# Shaping a nanobody against a SUKH-3 immunity protein

The surface this nanobody covers on its target, a SUKH-3 immunity protein from Gammaproteobacteria, combines strands, loops and an acidic helical stretch. Every structure and binding outcome here is computed, and none is measured.

Target sequence: MLKDKNKTEYLESSGWLLERQVRLPNYIDPVYTPEIVVSIIQNLHGLTLRQKSESGNERYFWVDDAYIDDFEEDMQEELESTVLENLKFYPLGHSIELPGLFVLDEYGRFYLSGSGMIYYGDTLEEFLDVVIFKCRSGLEVQDNGQTFFCYNNQYTGYDFDPERGWLGDPYYLSLEYVKTLNK

Starting nanobody: EVQLLESGGGLVQPGGSLRLSCAASGRRLRINGLGWFRQAPGKGREFVATIYLLKGITYYGDSVKGRFTISRDNSKNTAYLQMNSLRAEDTAVYYCAANKTFDIDNLGDESNYYWGQGTQVTVSS

Predicted complex (target, then binder):
């Protein structure tokens, strides 16, 4: 649920509606997929989010089925022996500028799966704040669950615990990105 | 780490054709773009072409538009550069380049790429 009217207008310009519920892509089985993940995918799938660069070139985020073959095997290999190894992940989309695949975990949390895992947040708004509006930093997730701001490589204190989830003060995430911009 | 396996270079007469290939591999790494730069003797590296692997969107340097075609295989980890109507000035070492970022405003920025070892293409009368 977005609280900011400008962010809502941005999504709506790309074809989004709050009640949007499209047919699930073939690679998502609703019987074996958590309801929160199904809900997010039905709301977002098929969208192309567009942003113009300073030079006027189009930048794209696709929420579509450009699913890479061997997704489950690749995720298992990537996450083995990390605190994330027992989480199940689902493909969400990709962007032209970031190497990797955006994924959801089984609790509806947003990540980039690239040369490692970058955590983006628990909500669509937090995700968009990282990737589109650029007012939050992604968090690089270490094998032991400690995180570092992608923007400046500083330790966040907002860590992942496999039994409890994300632990720490979420206030630190939003203000830390803003403070980093003033350095 | 990214590993780039290049093949397809060699010697060809003017007007001939060559096809380069580059396969990307590496643990815990996803690559969204593959392409080529080239470096002629005594010159800097020049952007040739790149492809956004997941959607097949292609970009070309001005000097090769219409003569070179970049494509991808179905597995989306290999790119091909079909070089037609080759000229002496196409003689260069061709470097496969994998995008660290896909900066569509600055495709020629070498800092945005991982690099292959290069393969020689010689167009000689």
């Amino acid at each position: 649920m977005l609280k900011d009217k400008n962010k809502t207008e941005y999504l709506e310009s790309s074809g989004w509606l709050l009640e949007r519920q499209v047919r699930l892509p073939n690679y998502i089985d609703p019987v074996y997929t958590p309801e929160i993940v199904v809900s997010i995918i039905q709301n977002l799938h098929g969208l192309t989010l567009r942003q113009k660069s300073e030079s006027g070139n189009e930048r794209y985020f696709w929420v579509d089925d450009a699913y890479i073959d061997d997704f489950e095997e690749d995720m298992q290999e990537e996450l083995e022996s990390t605190v994330l190894e027992n989480l199940k992940f689902y493909p969400l989309g990709h962007s032209i500028e970031l190497p990797g695949l955006f994924v959801l975990d089984e609790y509806g949390r947003f990540y980039l799966s690239g040369s490692g895992m970058i955590y983006y947040g628990d909500t669509l708004e937090e995700f968009l704040d990282v990737v589109i509006f650029k007012c939050r930093s992604g968090l690089e997730v270490q094998d032991n669950g400690q995180t570092f701001f992608c923007y400046n490589n500083q330790y966040t204190g907002y860590d992942f615990d496999p039994e409890r989830g994300w632990l720490g003060d979420p206030y630190y995430l939003s203000l830390e990105y803003v403070k980093t911009l003033n350095k | 780490e990214v590993q780039l396996l290049e093949s397809g270079g060699g010697l060809v007469q003017p007007g001939g054709s060559l096809r380069l290939s580059c396969a990307a591999s590496g643990r815990r790494l996803r690559i969204n773009g593959l392409g080529w730069f080239r470096q002629a003797p005594g010159k800097g590296r020049e952007f040739v072409a790149t492809i956004y692997l997941l959607k097949g969107i292609t970009y070309y340097g001005d000097s090769v538009k219409g003569r070179f075609t970049i494509s991808r295989d179905n597995s989306k980890n290999t790119a091909y550069l079909q070089m037609n109507s080759l000229r002496a000035e196409d003689t260069a070492v061709y470097y496969c380049a994998a995008n660290k970022t896909f900066d569509i405003d600055n495709l020629g920025d070498e800092s945005n790429y991982y690099w292959g070892q290069g393969t020689q293409v010689t167009v000689s009368s």

Residues are numbered sequentially along each chain, without an antibody numbering scheme. The binder's CDR1 reaches the target's helical Asp74, Glu77 and Glu78, CDR2 lies over Trp62 and His94, and CDR3 meets the segment from Ser53 to Arg59. Each variant is compared with its parent, the best design so far.

## 1. N32D and Y52P

If you tried N32D with Y52P, what would you anticipate for binding? A steep predicted decline.

The binder's Asn32 hydrogen-bonds to the target backbone at Ile96 and Leu98, while its Tyr52 lies against Trp62 and hydrogen-bonds to His94 and Ser95. Aspartate lacks the amide's hydrogen-bond donor and proline lacks the aromatic ring, so either could explain why no reliable pose emerges.

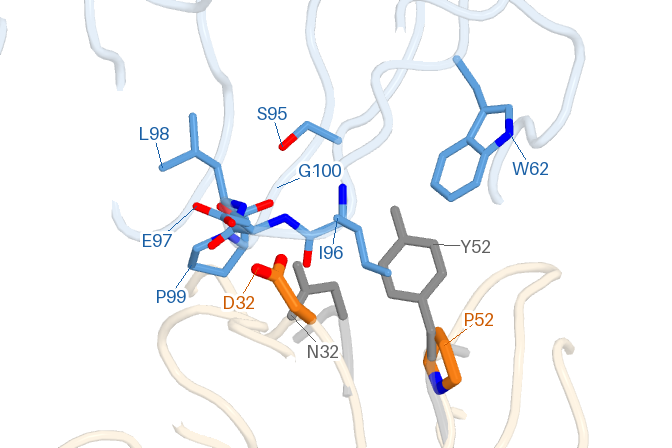
N32D and Y52P, laid onto the parent's pose near target Trp62, Ile96 and Leu98, with old side chains gray, new ones orange and target residues blue. Dashes in these pictures mark polar contacts in a single prediction; a bond that most other predictions lack is treated as absent in the text.

## 2. R27T and Y52F

Do R27T and Y52F weaken binding? Yes, the prediction says they do.

Threonine cannot reproduce the salt bridge from binder Arg27 to target Glu77, and phenylalanine keeps the ring of Tyr52 but drops its hydroxyl. Both changes remove polar groups, and the variant has no dependable placement.

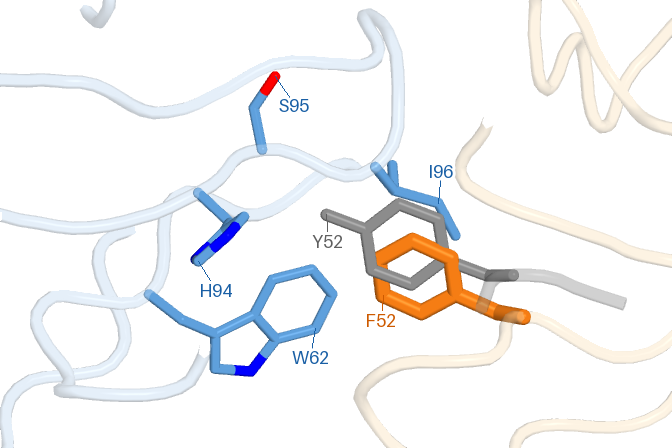
Y52F beside target Trp62, His94, Ser95 and Ile96.

## 3. R28K and D105F

Is the interaction likely to be reinforced by R28K and D105F? No, it is likely to be badly undermined.

Binder Arg28 rests against target Glu78, and lysine preserves its charge. Binder Asp105 hydrogen-bonds to target Ser53, Ser55 and Asn57 and pairs with Arg59. Phenylalanine can do neither, making it the likelier reason that the pose becomes uncertain.

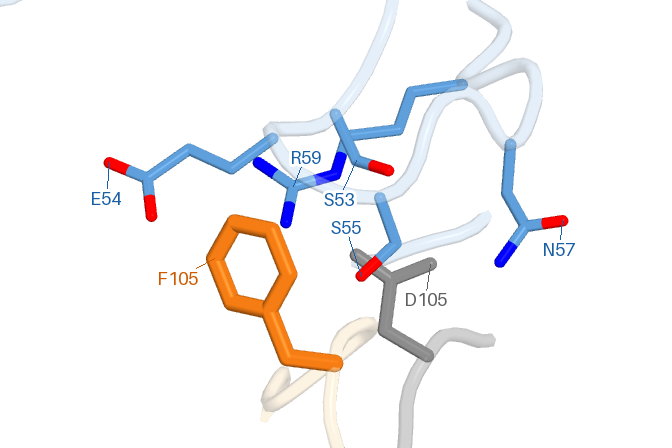
D105F, laid onto the parent's pose near target Ser53, Ser55, Asn57 and Arg59.

## 4. Y52F and D105E

What would you expect from Y52F with D105E? A large drop in predicted binding.

Both changes look conservative, yet no convincing pose results. Glutamate's extra carbon may push the charge past the target serines that hold Asp105, although the binder's missing Tyr52 hydroxyl could also contribute.

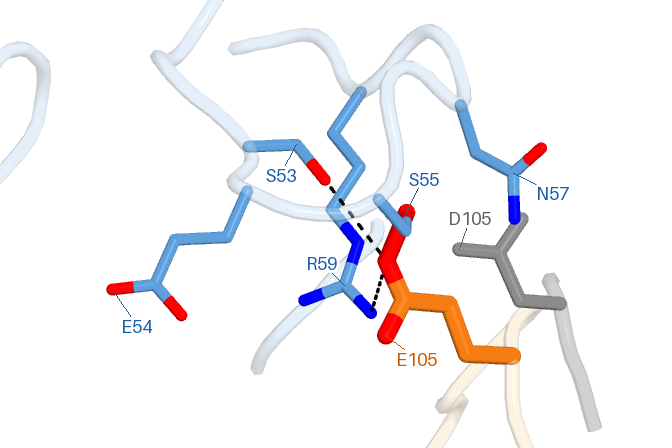
D105E beside target Ser53, Ser55, Asn57 and Arg59.

## 5. K55H, F102Q and D103F

Do K55H, F102Q and D103F weaken binding? Yes, severely, according to the prediction.

In the parent, Lys55 forms a salt bridge with target Asp64, Phe102 leans on target Ile96, and Asp103 grazes target Arg59. Mostly neutral histidine is a poor substitute for lysine's charge, and glutamine offers less nonpolar surface than phenylalanine. Without a trustworthy pose, the three effects remain unresolved.

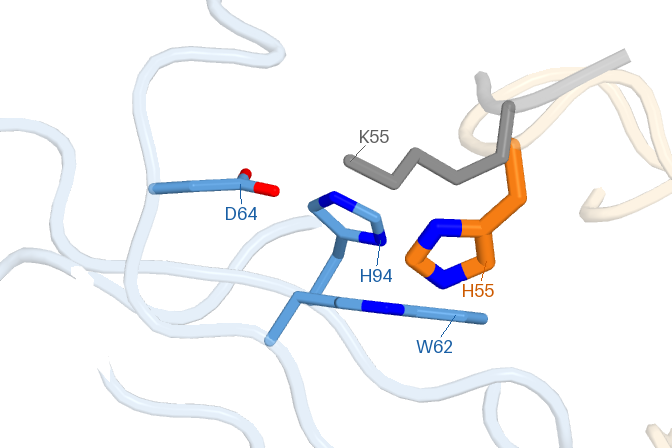
K55H, laid onto the parent's pose near target Trp62, Asp64 and His94.

## 6. L54Q and T101H

Are L54Q and T101H likely to reinforce the interaction? No, they likely leave it about as it is.

The binder's Gln54 keeps leucine's contact with target His94 and adds a hydrogen bond to the Asp65 backbone. Its His101 bonds to the target's Glu97 backbone, which threonine only brushed. However, binder Arg30 loses its salt bridge to Asp74 and binder Asp103 nears the like-charged Glu97, perhaps cancelling the gains. The parent stays.

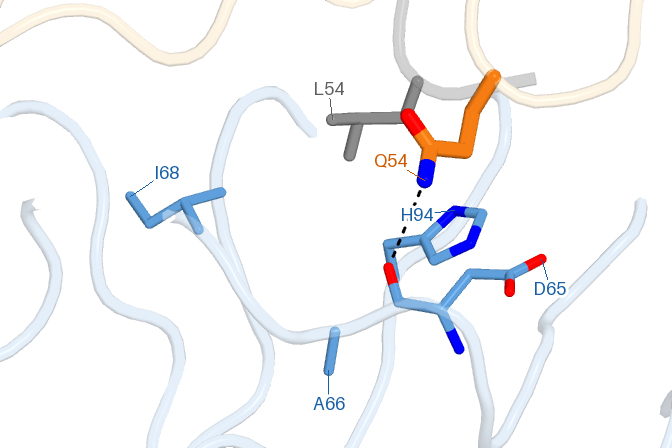
L54Q beside target Asp65, Ala66 and His94.

## 7. Y52T and I104E

If you tried Y52T with I104E, how would binding respond? It is predicted to fall sharply.

Threonine is probably too small to cover target Trp62 and Ile96 as Tyr52 does. Glutamate puts a charge where binder Ile104 lay against target Asn57. The variant finds no clear pose.

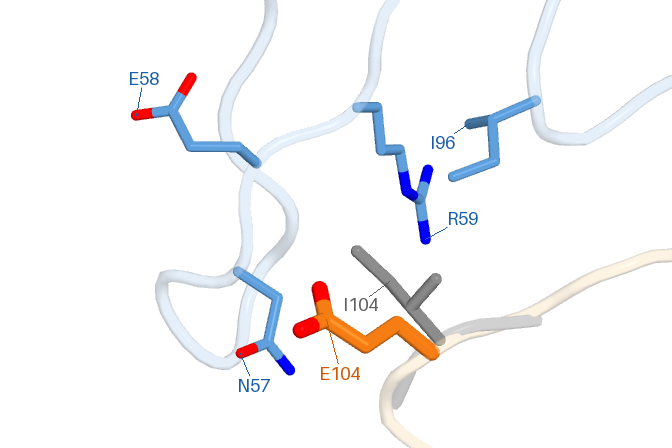
I104E, laid onto the parent's pose near target Asn57, Glu58 and Arg59.

## 8. N32K and L54F

Do N32K and L54F weaken binding? Yes, predicted binding is weaker.

Lysine may be too long for the binder's Asn32 site beside the target backbone, and phenylalanine adds bulk where Leu54 meets target His94. Both explanations are tentative because the pose is unsettled.

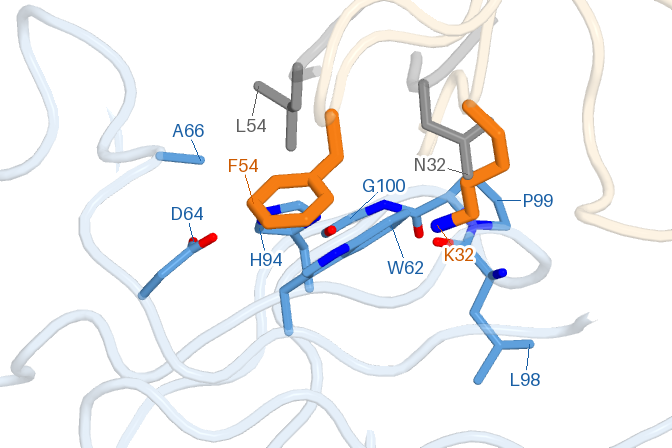
N32K and L54F, laid onto the parent's pose near target His94, Leu98 and Pro99.

## 9. R30S and F102M

Is the interaction likely to be reinforced by R30S and F102M? Yes, it likely is.

Binder Ser30 only skims the target, giving up arginine's salt bridge to Asp74 and hydrogen bond to the Ser113 backbone. Met102 retains phenylalanine's contact with target Ile96. The pose shifts: binder Arg27 gains target Glu78 and the Gly114 backbone, and binder Arg28 pairs with Asp70, while Asn32 and Asp105 each lose a hydrogen bond.

Removing a bulky side chain may let CDR1 settle better, though neither change is tested alone. This variant becomes the parent.

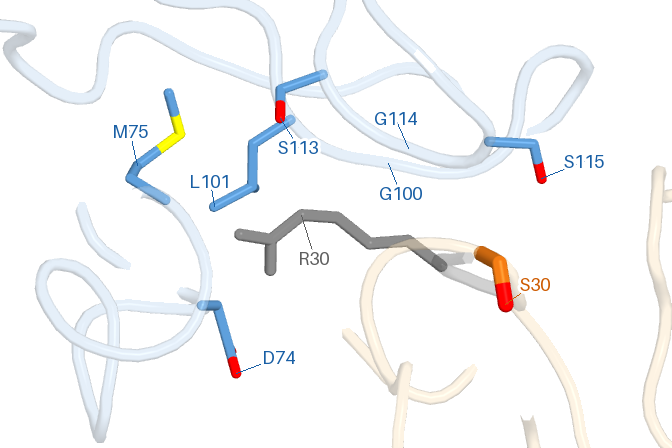
R30S beside target Asp74, Gly100, Ser113 and Gly114.

## 10. T101R and I104L

What would you anticipate from T101R with I104L? A predicted improvement.

Binder Leu104 keeps isoleucine's contacts with target Asn57 and Arg59, and its backbone now hydrogen-bonds to Ser55 and Asn57. Leucine's different branching may seat the loop better. Binder Arg101 loses threonine's bond to the Glu97 backbone and makes only glancing contact, though its charge may suit this acidic target. Both changes carry forward, despite a lost salt bridge between binder Asp103 and target Arg59.

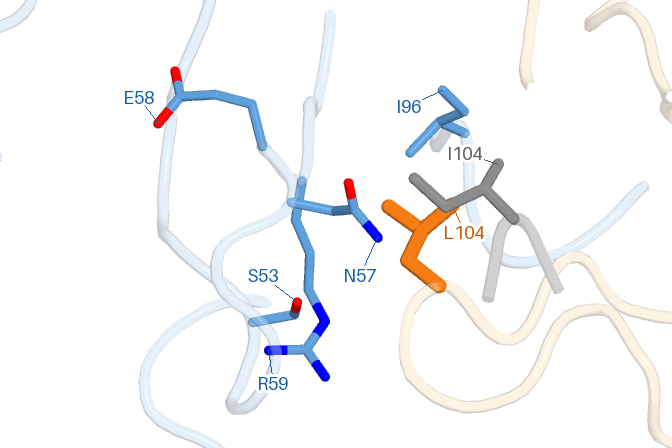
I104L beside target Ser53, Asn57 and Arg59.

## 11. R27K, Y52H and L54P

Do R27K, Y52H and L54P weaken binding? No, they are predicted to strengthen it.

Binder Lys27 pairs with both Glu77 and Glu78 of the target, where the parent's arginine paired only with Glu78. His52 keeps a ring against target Trp62 and Ile96 but forfeits tyrosine's hydrogen bonds, so those are evidently dispensable here. Pro54 retains leucine's contacts with target Tyr67 and His94, loses Ala66, and may stiffen CDR2. The three changes share the credit and enter the parent together.

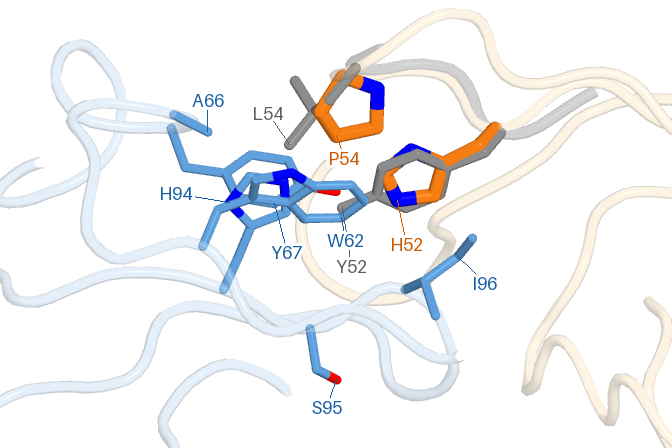
Y52H and L54P beside target Trp62, Tyr67, His94 and Ile96.

## 12. Y59Q, R101H and L104P

Are Y59Q, R101H and L104P likely to reinforce the interaction? No, they likely undermine it greatly.

Binder Gln59 loses tyrosine's contact with target Ile96. Pro104, which has no backbone NH, gives up leucine's bond to target Ser55 and its contact with Glu97. His101 sits closer against target Glu97 and Leu98 than arginine did, apparently without compensating.

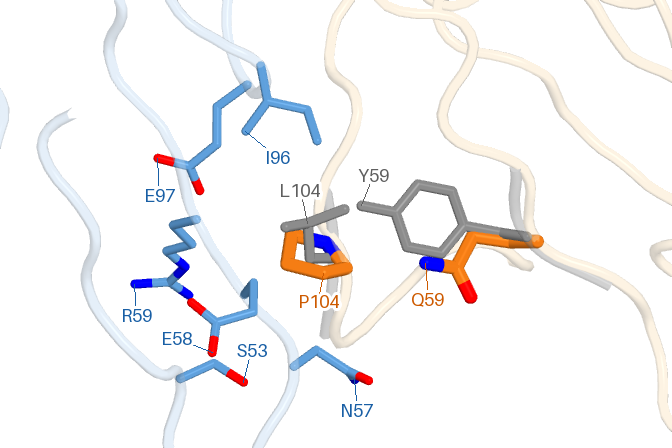
L104P and Y59Q beside target Asn57, Arg59, Ile96 and Glu97.

## 13. I57M, Y59L and D105I

If you tried I57M, Y59L and D105I, what would follow? A major predicted decline.

The first two changes reshape the binder's contacts with target Tyr60, Trp62 and Ile96. The third removes the carboxylate that engages target Ser53, Ser55 and Arg59. No credible pose remains, as with the earlier replacements of Asp105.

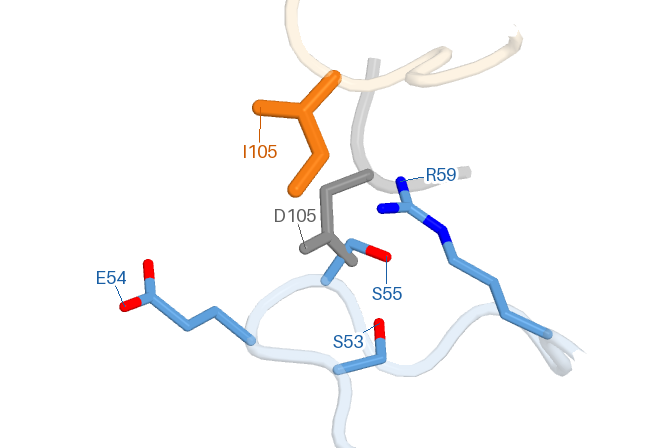
D105I, laid out beside target Ser53, Glu54, Ser55 and Arg59.

## 14. R28N, N32I and Y59T

Do R28N, N32I and Y59T weaken binding? Yes, the computed loss is large.

Binder Asn28 drops the salt bridge to target Asp70, and Thr59 no longer holds target Ile96. Ile32 touches target Leu98 and Pro99 but cannot make asparagine's hydrogen bonds to the Ile96 and Glu97 backbone. Nonpolar contact seems a poor trade here.

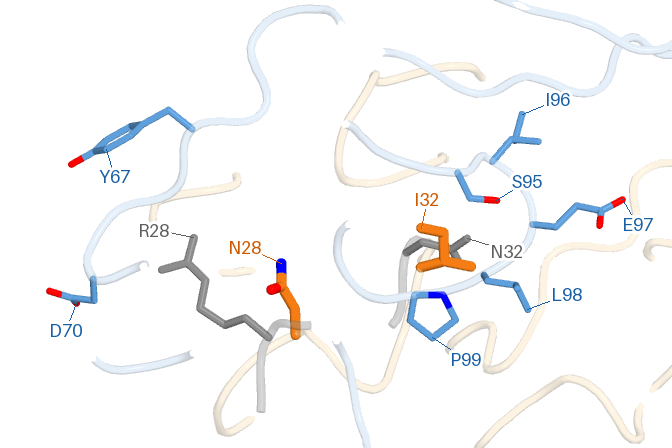
N32I and R28N beside target Asp70, Ile96, Glu97 and Pro99.

## 15. R28N and H52N

Is the interaction likely to be reinforced by R28N and H52N? No, it likely suffers heavily.

The bridge to target Asp70 disappears again, and binder Asn52 keeps Ile96 but loses Trp62. The pose moves, and binder Lys27 and Leu29 lose bonds too, suggesting that the altered residues help position the rest of CDR1.

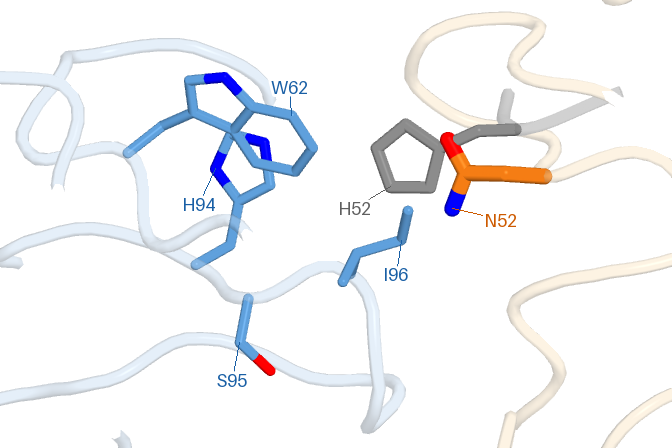
H52N beside target Trp62, His94 and Ile96.

## 16. S30G, H52Q and P54E

What would you expect from S30G, H52Q and P54E? Much weaker predicted binding.

Binder Gly30, like serine, hardly meets the target. Gln52 merely grazes target Trp62 and Ile96, where histidine sat snugly. The binder's Glu54 trades target Tyr67 for Ala66 and brings negative charge to an acidic neighborhood. Binder Lys27 also loses Glu77. Losing both rings may loosen CDR2.

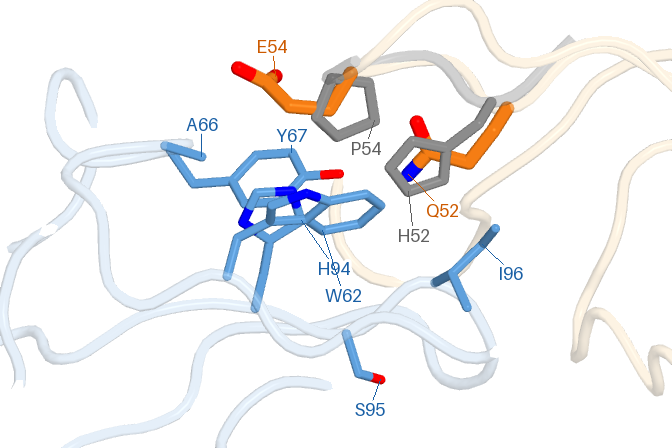
H52Q and P54E beside target Trp62, Ala66, Tyr67 and Ile96.

## What this target wants

The best design is variant 11, which carries R27K, R30S, Y52H, L54P, T101R, F102M and I104L. Its modelled interface is confident, and its predicted binding is far better than the starting design's.

Final sequence: EVQLLESGGGLVQPGGSLRLSCAASGKRLSINGLGWFRQAPGKGREFVATIHLPKGITYYGDSVKGRFTISRDNSKNTAYLQMNSLRAEDTAVYYCAANKRMDLDNLGDESNYYWGQGTQVTVSS

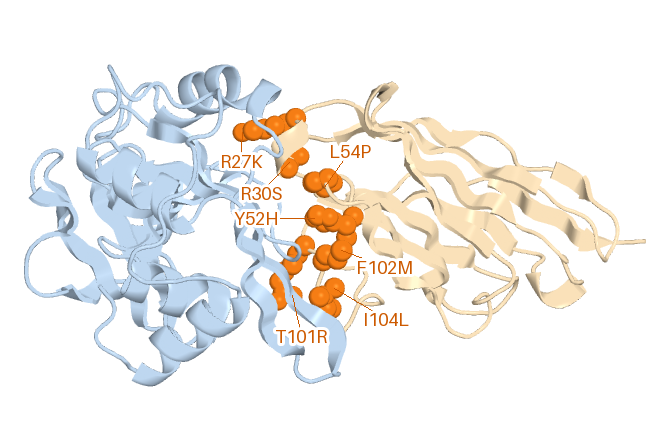
The final complex, with the target pale blue, the binder pale orange and side chains that differ from the start shown as orange spheres.

Since changes always came in groups, preferences at single positions are inferences. In CDR1, the predictions favor positive charges at binder positions 27 and 28, facing target Glu77, Glu78 and Asp70. They also favor a small serine at 30 and asparagine at 32 to bond with the target backbone.

In CDR2, they favor a ring with a polar group, histidine or tyrosine, at 52 against target Trp62 and Ile96. Compact proline suits 54, Lys55 pairs with target Asp64, and Tyr59 covers target Ile96. In CDR3, they favor methionine at 102, leucine at 104 with its backbone free to hydrogen-bond, and aspartate at 105 for the target's serines and Arg59.

The predictions argue against replacing the binder's Asn32, Tyr59 or Asp105, removing the charge at 28, putting a nonaromatic residue at 52, or placing glutamate or proline at 104.